The target is a C2 domain-containing protein from Bilateria; the chain used here may be only one domain of it. All structures and outcomes described below were computed, and nothing was measured in the laboratory.

Target sequence: MGDICFSLRYVPTTGKLTVNILEAKNLKKMDVGGLSDPYVKLSLMLGGKRIKKKKTTIKKCTLNPYYNESFAFEIPFEHIQKVTLIVTVVDYDRIGTSEAIGRVVLGCSAQGAGLRHWSDMLANPRRPIAQWHTLQEMPEKG

Starting binder, a 65-residue minibinder: PEPTIDDLLTRAVQAMMRGDEEGVRRLKEMAMRRAKNERERRLIVQFLRLMPRLVEARRREEQQQ

Predicted complex (target, then binder):
């Protein structure tokens, strides 16, 4: 429910992965009576564990947030086949518990657009590759 | 400016996409000559071993659409 655009850039010789969270559009409204205050969480997973977490700023009262915020991760090439990057859009809730709107899963073990984007990143060392993704439902909900 | 190892690896993947086996071999050799240590040499070998698998997997996925 909704779409997100971000770029991926990987430099094999240094192991630097750069993710630029550009924008999201048409985000699903999570609260019945409230407006969305979305931010994007980046979770780098290895061996089932989250080894790194990064977050964008919070954009208030919008279902079409614009970020243009970059984040760097260090991933040696020998680990690049084993890591998974999870990009989650979260609706910040000042009063209650923040709720995830949806996510995109990227990596060599991902499927569809997530695998395609990761593969394009690897095939184009040092070049940022941008792609739109359709947000997928969180697995905990169902 | 002189091509980096990363530049040569990019060109090698482009050659793979075209089916240019001689181009891949030549670009790998060029990258190996620029490697400063065993880590970089191992990187080149591992990268070029991985990429054909990803290229093939992507082609199969695209054909199933």
């Amino acid at each position: 429910m909704g779409d997100i655009c971000f770029s991926l850039r990987y430099v094999p010789t240094t192991g630097k992965l750069t993710v630029n969270i550009l924008e999201a559009k048409n985000l699903k409204k999570m609260d019945v009576g409230g407006l969305s205050d979305p931010y994007v969480k980046l979770s780098l997973m290895l061996g089932g564990k989250r080894i790194k977490k990064k977050k964008t700023t919070i954009k208030k009262c919008t279902l079409n947030p614009y970020y243009n915020e970059s984040f760097a991760f260090e991933i040696p090439f020998e680990h690049i086949q084993k890591v998974t990057l999870i990009v989650t859009v979260v609706d910040y809730d000042r009063i209650g518990t923040s709720e995830a709107i949806g996510r995109v899963v990227l990596g060599c073990s991902a499927q569809g657009a997530g695998l395609r984007h990761w593969s394009d990143m690897l095939a184009n060392p040092r070049r940022p590759i941008a792609q739109w993704h359709t947000l997928q439902e969180m697995p905990e909900k169902g | 400016p002189e091509p980096t190892i990363d530049d040569l690896l990019t060109r090698a993947v482009q050659a793979m996409m075209r089916g240019d086996e001689e181009g891949v071999r030549r670009l790998k050799e060029m990258a190996m000559r620029r490697a400063k240590n065993e880590r970089e040499r191992r990187l080149i070998v591992q990268f070029l071993r991985l990429m054909p698998r990803l290229v093939e997997a992507r082609r199969r996925e695209e054909q199933q659409q």

## Step 1: positions 43 and 47

The starting design served as the first running best. Two swaps in the binder's third helix were made together: p.Leu43Ile and p.Phe47Trp. Leu43 had rested against the target's Pro12, Thr13 and Phe77, while Phe47 reached Pro12, Phe77, Leu122 and Pro125. Both old residues were apolar, and so were their replacements.

The interaction made by the double variant was predicted to lose strength against the running best, which stayed unchanged. The model could not place the new binder reliably, so there are no new contacts to read. Nor can the loss be assigned to either swap.

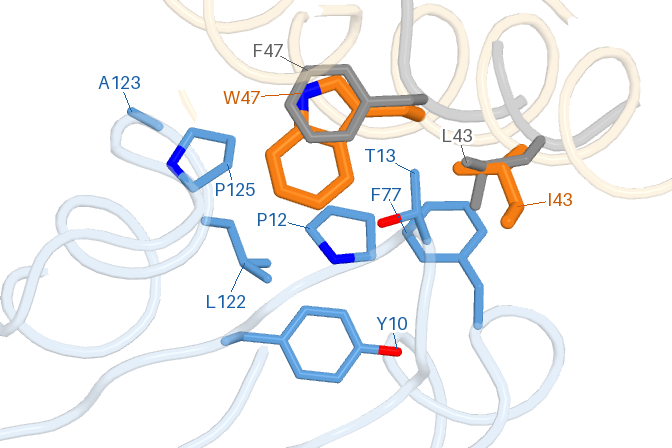
p.Leu43Ile and p.Phe47Trp, old side chains gray and new ones orange, with target residues Tyr10, Pro12, Thr13, Phe77, Leu122, Ala123 and Pro125 in blue. Each close-up shows one of several predicted models, with close polar atoms joined by dashes; some don't hold up in repeat predictions, and the text doesn't count them.

## Step 2: positions 47 and 61

Next came p.Phe47Glu with p.Glu61Arg, both in helix 3. Phe47 was in the apolar contacts just described. Glu61 sat against the target's Gly112, with its side chain hydrogen-bonded to that residue's backbone, and formed a salt bridge with the target's Arg116.

Taken together, the two swaps appeared, by prediction, to disfavor binding strongly, and neither was kept. Again no dependable placement emerged. A likely reason is charge: Glu47 would put a carboxylate among apolar residues, and Arg61 would face Arg116 with a like charge. The shares of the two swaps remain unknown.

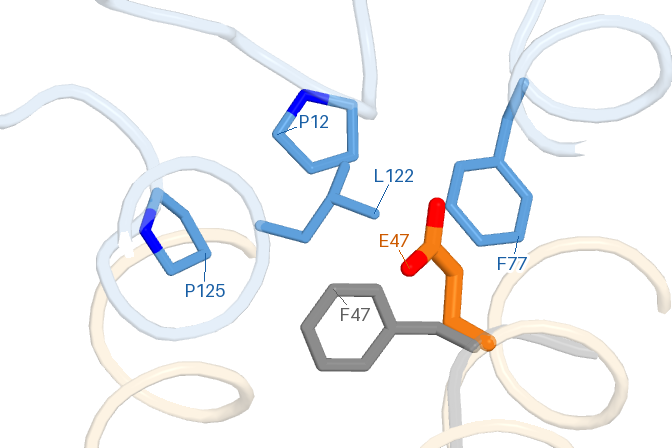
p.Phe47Glu, with the variant laid onto the earlier design's pose, near target residues Pro12, Phe77, Leu122 and Pro125.

## Step 3: position 10

p.Thr10Gly was a single swap in helix 1. Thr10 had lain against the target's Pro125.

With p.Thr10Gly introduced, the predicted affinity of the binder for the target rose, and the glycine was carried forward. Gly10 itself only grazed the target's Ala123 and Pro125. Elsewhere, the binder's Leu54 gained contact with Cys108, while Phe47 lost Leu122 and Glu61 lost its salt bridge with Arg116. The contact list alone does not account for the gain; the smaller residue may have relieved crowding.

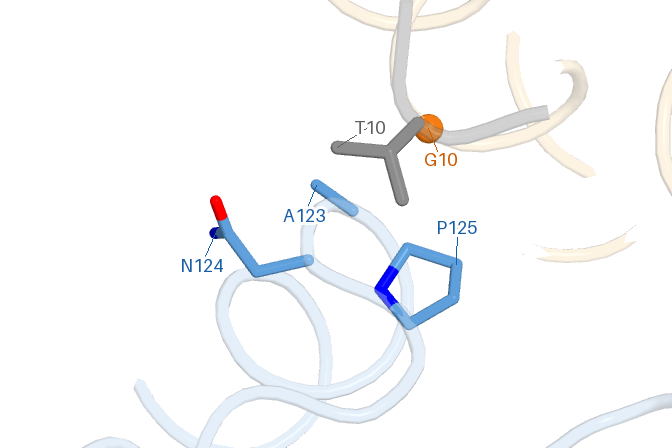
p.Thr10Gly beside target residues Ala123, Asn124 and Pro125.

## Step 4: position 46

p.Gln46Asn shortened a polar side chain in helix 3. Gln46 had leaned on the ring of the target's Phe77.

The interaction made by the p.Gln46Asn variant was predicted to keep roughly the strength of the running best, so glutamine stayed. Asn46 made only light contact with Phe77, and Leu54 lost its contact with Cys108. Both residues are polar and uncharged, which may be why shortening one mattered so little.

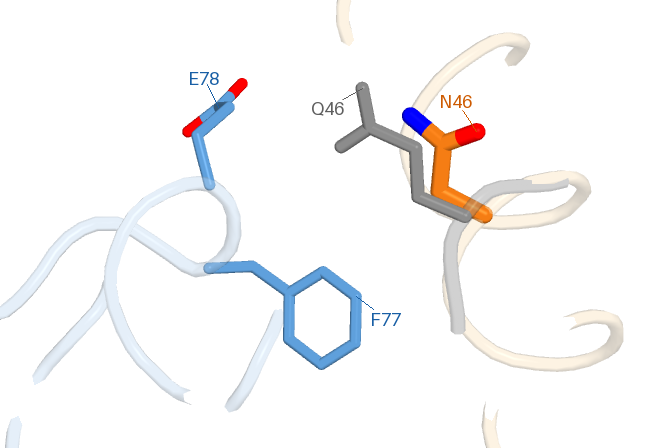
p.Gln46Asn near target residues Phe77 and Glu78.

## Step 5: positions 14 and 43

p.Gln14Met, in helix 1, was paired with p.Leu43Phe, in helix 3. Gln14 had merely brushed the target's Ala123 and Asn124. Leu43 was in fuller contact with Pro12, Thr13 and Phe77.

Taken together, these swaps appeared to disfavor binding by a wide margin in the predictions, and the running best stood. The new complex had no trustworthy placement. The ring of Phe43 may be too large for the space leucine filled, but the pairing leaves that untested.

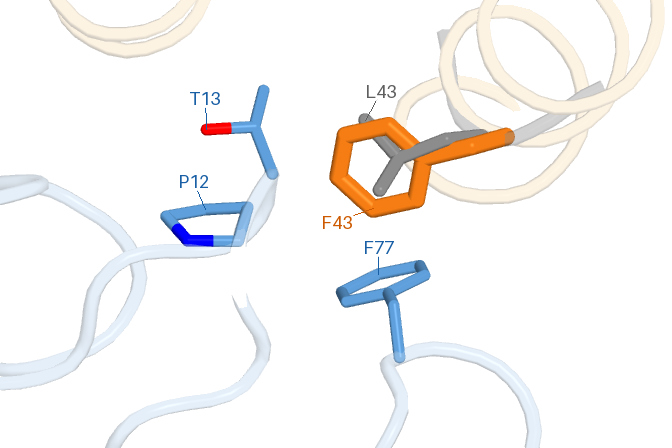
p.Leu43Phe, with the variant laid onto the earlier design's pose, near target residues Pro12, Thr13 and Phe77.

## Step 6: positions 46 and 58

p.Gln46Ile and p.Arg58Phe both replaced polar helix 3 residues with apolar ones. Gln46 touched the target's Phe77. Arg58 lay against Ser119 and formed a salt bridge with Asp120.

With both introduced, the predicted affinity of the binder for the target fell steeply, and neither swap was kept. Ile46 still covered Phe77, whereas Phe58 moved onto Leu115 and Arg116. The binder's Thr4 also gained a hydrogen bond to Arg126. Losing the salt bridge with Asp120 is the likelier cause, since contact at position 46 survived.

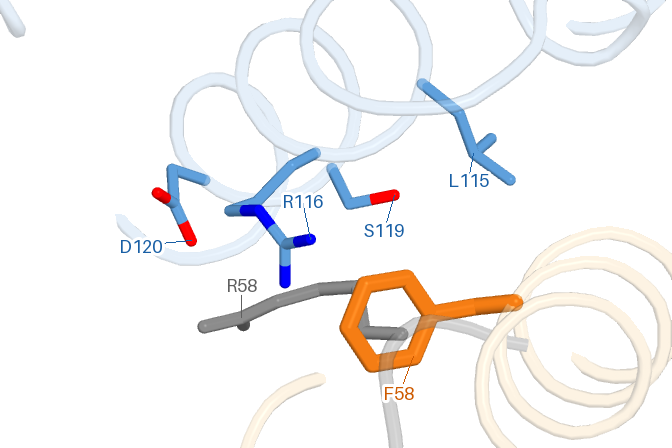
p.Arg58Phe near target residues Leu115, Arg116, Ser119 and Asp120.

## Step 7: position 4

p.Thr4Ser fell in the loop before helix 1, where Thr4 skimmed the target's Arg126.

The interaction made by the p.Thr4Ser variant was predicted to hold about the same strength as the running best, and threonine was retained. Ser4 skimmed Arg126 in the same way. Both are small residues carrying a hydroxyl, so little probably changed.

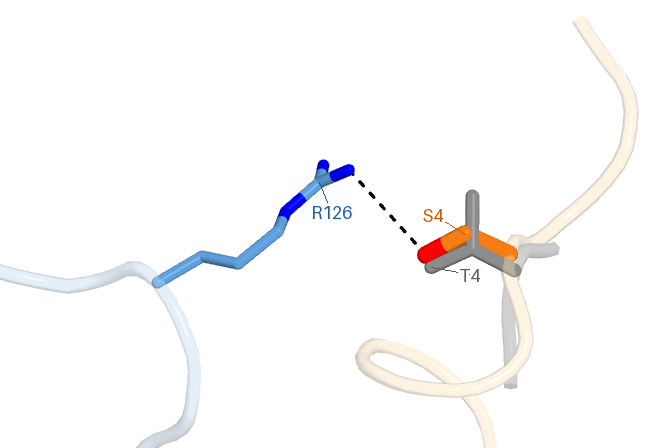
p.Thr4Ser near target residue Arg126.

## Step 8: positions 9 and 39

p.Leu9Lys, in helix 1, came with p.Arg39Glu, in helix 3. Leu9 had no lasting contact with the target. The side chain of Arg39 was hydrogen-bonded to the backbone of the target's Thr13.

Taken together, they appeared, in the predictions, to disfavor binding heavily, and the running best was left alone. The model gave no reliable placement. Reversing the charge at position 39 may have cost the bond to Thr13, though Lys9 could have contributed.

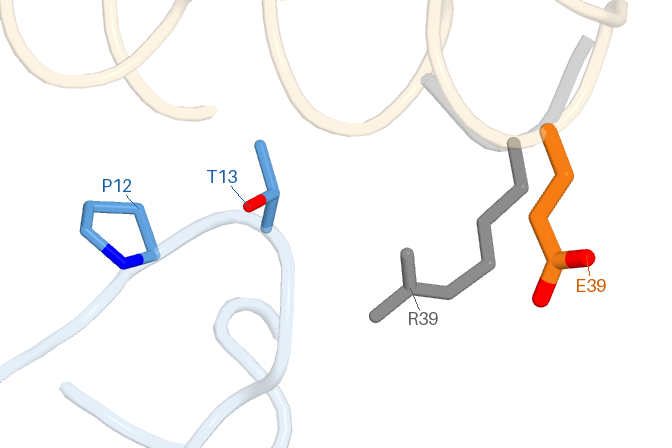
p.Arg39Glu, with the variant laid onto the earlier design's pose, near target residues Pro12 and Thr13.

## Step 9: positions 47 and 49

p.Phe47Trp returned, this time on the Gly10 background and beside p.Arg49Glu. In the running best, Phe47 touched Pro12 and Phe77 of the target. Arg49 had no steady target contact.

With both introduced, the predicted affinity of the binder for the target rose, and both were carried forward. Trp47 covered Tyr10, Pro12 and Leu122. Leu9 now met Pro12, and Gln14 formed hydrogen bonds to Asn124 and to the backbone of Ala123; Leu50 let go of Phe77. Glu49 still touched nothing, so the broader aromatic surface of tryptophan is the likelier source of the gain, though this was not isolated.

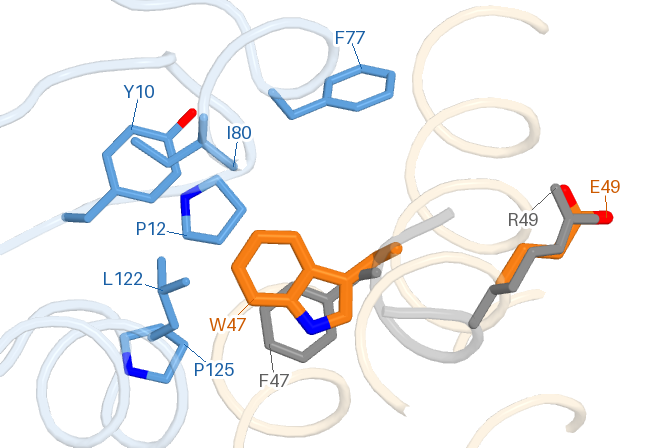
p.Phe47Trp and p.Arg49Glu, with target residues Tyr10, Pro12, Phe77, Ile80, Leu122 and Pro125.

## Step 10: positions 42 and 47

p.Arg42Lys was combined with p.Trp47Phe, which restored the original residue at 47. Arg42 formed a salt bridge with the target's Glu78, and Trp47 covered Tyr10, Pro12 and Leu122.

The interaction made by the double variant was predicted to lose strength against the running best, so Arg42 and Trp47 stayed. Lys42 had no steady target contact, and Phe47 went back to Pro12, Phe77 and Pro125. Leu50 regained Phe77, but Leu9 lost Pro12, Gln14 lost its bond to the Ala123 backbone, and Arg58 lost one to Ser119 while coming near the like-charged Arg116. The missing salt bridge and the smaller aromatic are both plausible causes.

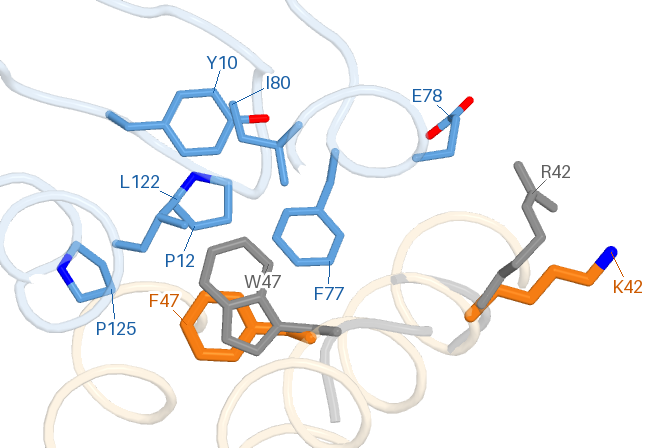
p.Trp47Phe and p.Arg42Lys, with target residues Tyr10, Pro12, Phe77, Glu78, Ile80, Leu122 and Pro125.

## Step 11: position 22

p.Glu22Ala changed a residue in helix 2 that had no steady contact with the target.

Taken on its own, p.Glu22Ala appeared to be about binding-neutral in the predictions, and glutamate was kept. Ala22 also touched nothing, which fits a position away from the interface.

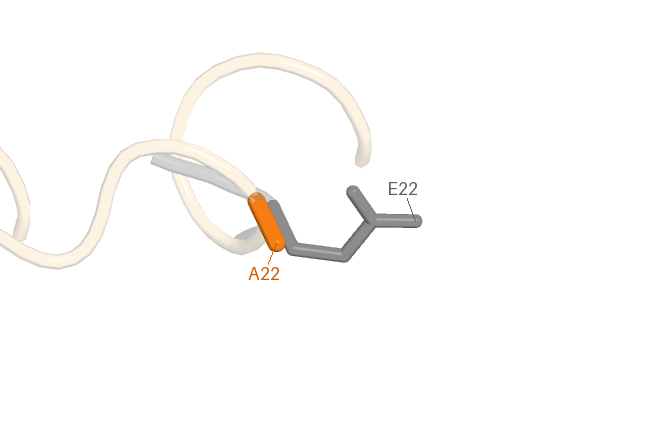
p.Glu22Ala, with no target residue close enough to be drawn.

## Step 12: position 10

p.Gly10Ile put a bulky apolar side chain where the glycine of the running best only grazed Ala123 and Pro125.

With p.Gly10Ile introduced, the predicted affinity of the binder for the target fell sharply, and Gly10 remained. The complex could not be placed with confidence. Size is the probable problem, which agrees with the earlier gain from trimming threonine to glycine.

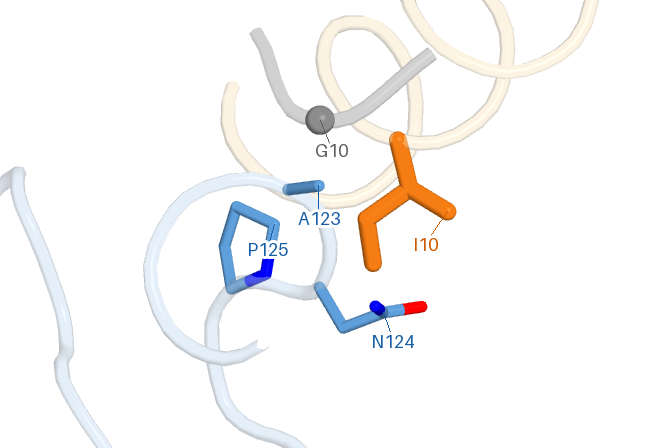
p.Gly10Ile near target residues Ala123, Asn124 and Pro125.

## Step 13: positions 7 and 46

p.Asp7Glu, in helix 1, was joined by p.Gln46Val, in helix 3. Asp7 formed a salt bridge with the target's Arg126, and Gln46 lay against Phe77.

The interaction made by the double variant was predicted to gain strength over the running best, and both swaps were carried forward. Glu7 lost the salt bridge and had no steady contact, while Val46 kept its place on Phe77. Glu61 also gained contact with Gln111. An apolar side chain probably suits Phe77 better than a polar one, but the pair was never separated.

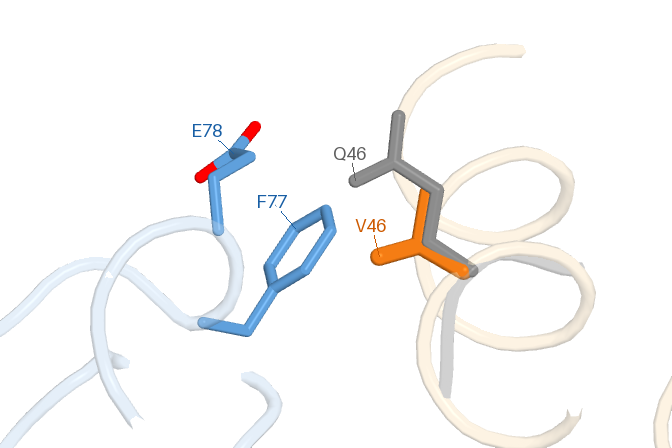
p.Gln46Val near target residues Phe77 and Glu78.

## Step 14: position 6

p.Asp6Asn removed a negative charge from helix 1. Asp6 touched the target's Pro12, Thr13 and Arg126, and its side chain was hydrogen-bonded to Thr13, including that residue's backbone.

Taken on its own, p.Asp6Asn appeared to disfavor binding in the predictions, and aspartate stayed. Asn6 kept the hydrogen bonds to Thr13 but exchanged Arg126 for Pro125, while Glu7 moved against Arg126. The lost attraction between Asp6 and the positively charged Arg126 is a reasonable explanation.

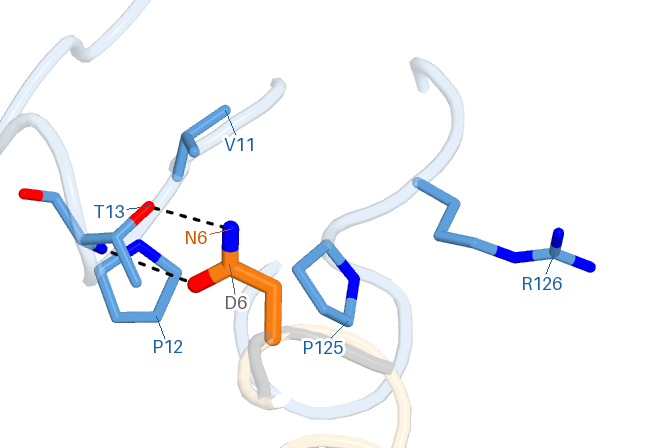
p.Asp6Asn near target residues Val11, Pro12, Thr13, Pro125 and Arg126.

## Step 15: positions 17 and 57

p.Met17Gln, in helix 1, was paired with p.Ala57Ile, in helix 3. Met17 lightly met the target's Ser119 and Ala123; Ala57 was just within reach of Leu115.

With both introduced, the predicted affinity of the binder for the target fell far below that of the running best, and neither was kept. Gln17 met only Ala123, and Ile57 did no more than alanine had. Leu9 lost Pro12, Gln14 lost both its hydrogen bonds, and Arg58 came near the like-charged Arg116. These losses fit a disturbed interface but do not show which swap caused it.

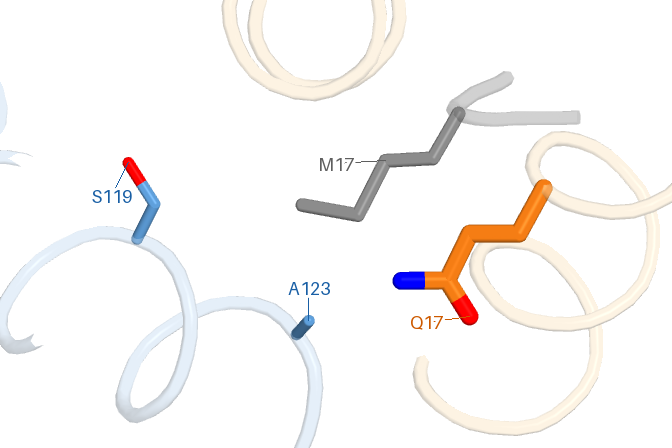
p.Met17Gln near target residues Ser119 and Ala123.

## Step 16: positions 19 and 57

p.Ala57Ile appeared again, now with p.Gly19Asp. Gly19 sat in a loop without steady target contact, and Ala57 had its slight contact with Leu115.

The interaction made by the double variant was predicted to lose much of its strength against the running best, which stood. Asp19 touched nothing, while Ile57 settled more fully on Leu115. Trp47 gained Ile80 and Glu61 a salt bridge with Arg116, but Leu9 lost Pro12, Arg58 its hydrogen bond to Ser119, and Glu61 its contact with Gln111. These mixed changes do not explain so large a drop.

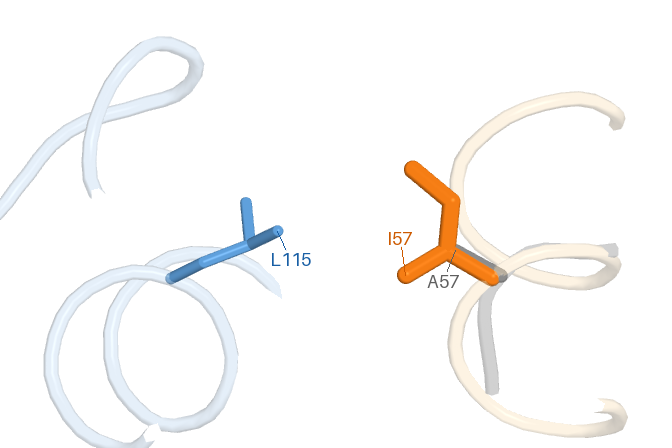
p.Ala57Ile, with the old binder laid onto the new pose, near target residue Leu115.

## The final design

The best design overall was the one from step 13, predicted to bind far better than the start. It carries p.Asp7Glu, p.Thr10Gly, p.Gln46Val, p.Phe47Trp and p.Arg49Glu.

Final binder: PEPTIDELLGRAVQAMMRGDEEGVRRLKEMAMRRAKNERERRLIVVWLELMPRLVEARRREEQQQ

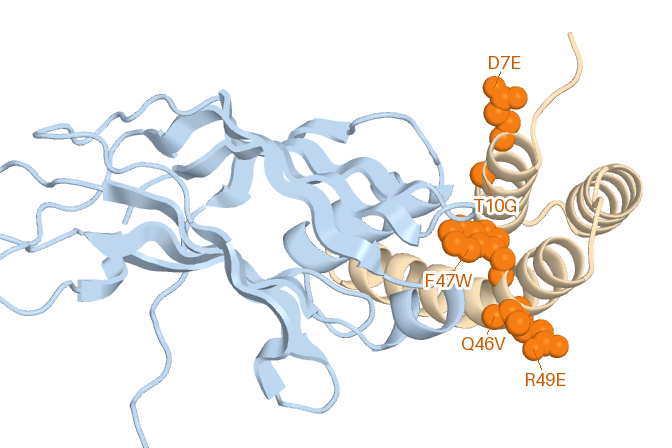
The whole final complex, target pale blue and binder pale orange, with the side chains that differ from the start as orange spheres.

## What this target wants from a binder

The predictions favor an apolar strip along helix 3. Leu43, Val46 and Trp47 cover the target's Pro12, Phe77 and Leu122, with Met51 and Leu54 extending the strip. Leucine at 43 outlasted isoleucine and phenylalanine, though both were tried only in pairs. At 47 a large aromatic is favored and glutamate is best avoided; tryptophan did well on the Gly10 background, but not beside Ile43 in the original one.

Charged and polar partners frame that strip. The predictions favor Asp6 near Thr13 and Arg126, Arg39 at the Thr13 backbone, Arg42 opposite Glu78, Arg58 opposite Asp120, and Glu61 at the Gly112 backbone. Only the change at Asp6 was tested alone. The salt bridge from Asp7 to Arg126 seems dispensable, since losing it came with a net gain.

Position 10 calls for glycine: threonine was predicted to be weaker, and isoleucine much weaker. Isoleucine at 57 is also best avoided, as both pairs containing it fell sharply, although it was never tried alone. Changes at Thr4 and Glu22 made little predicted difference.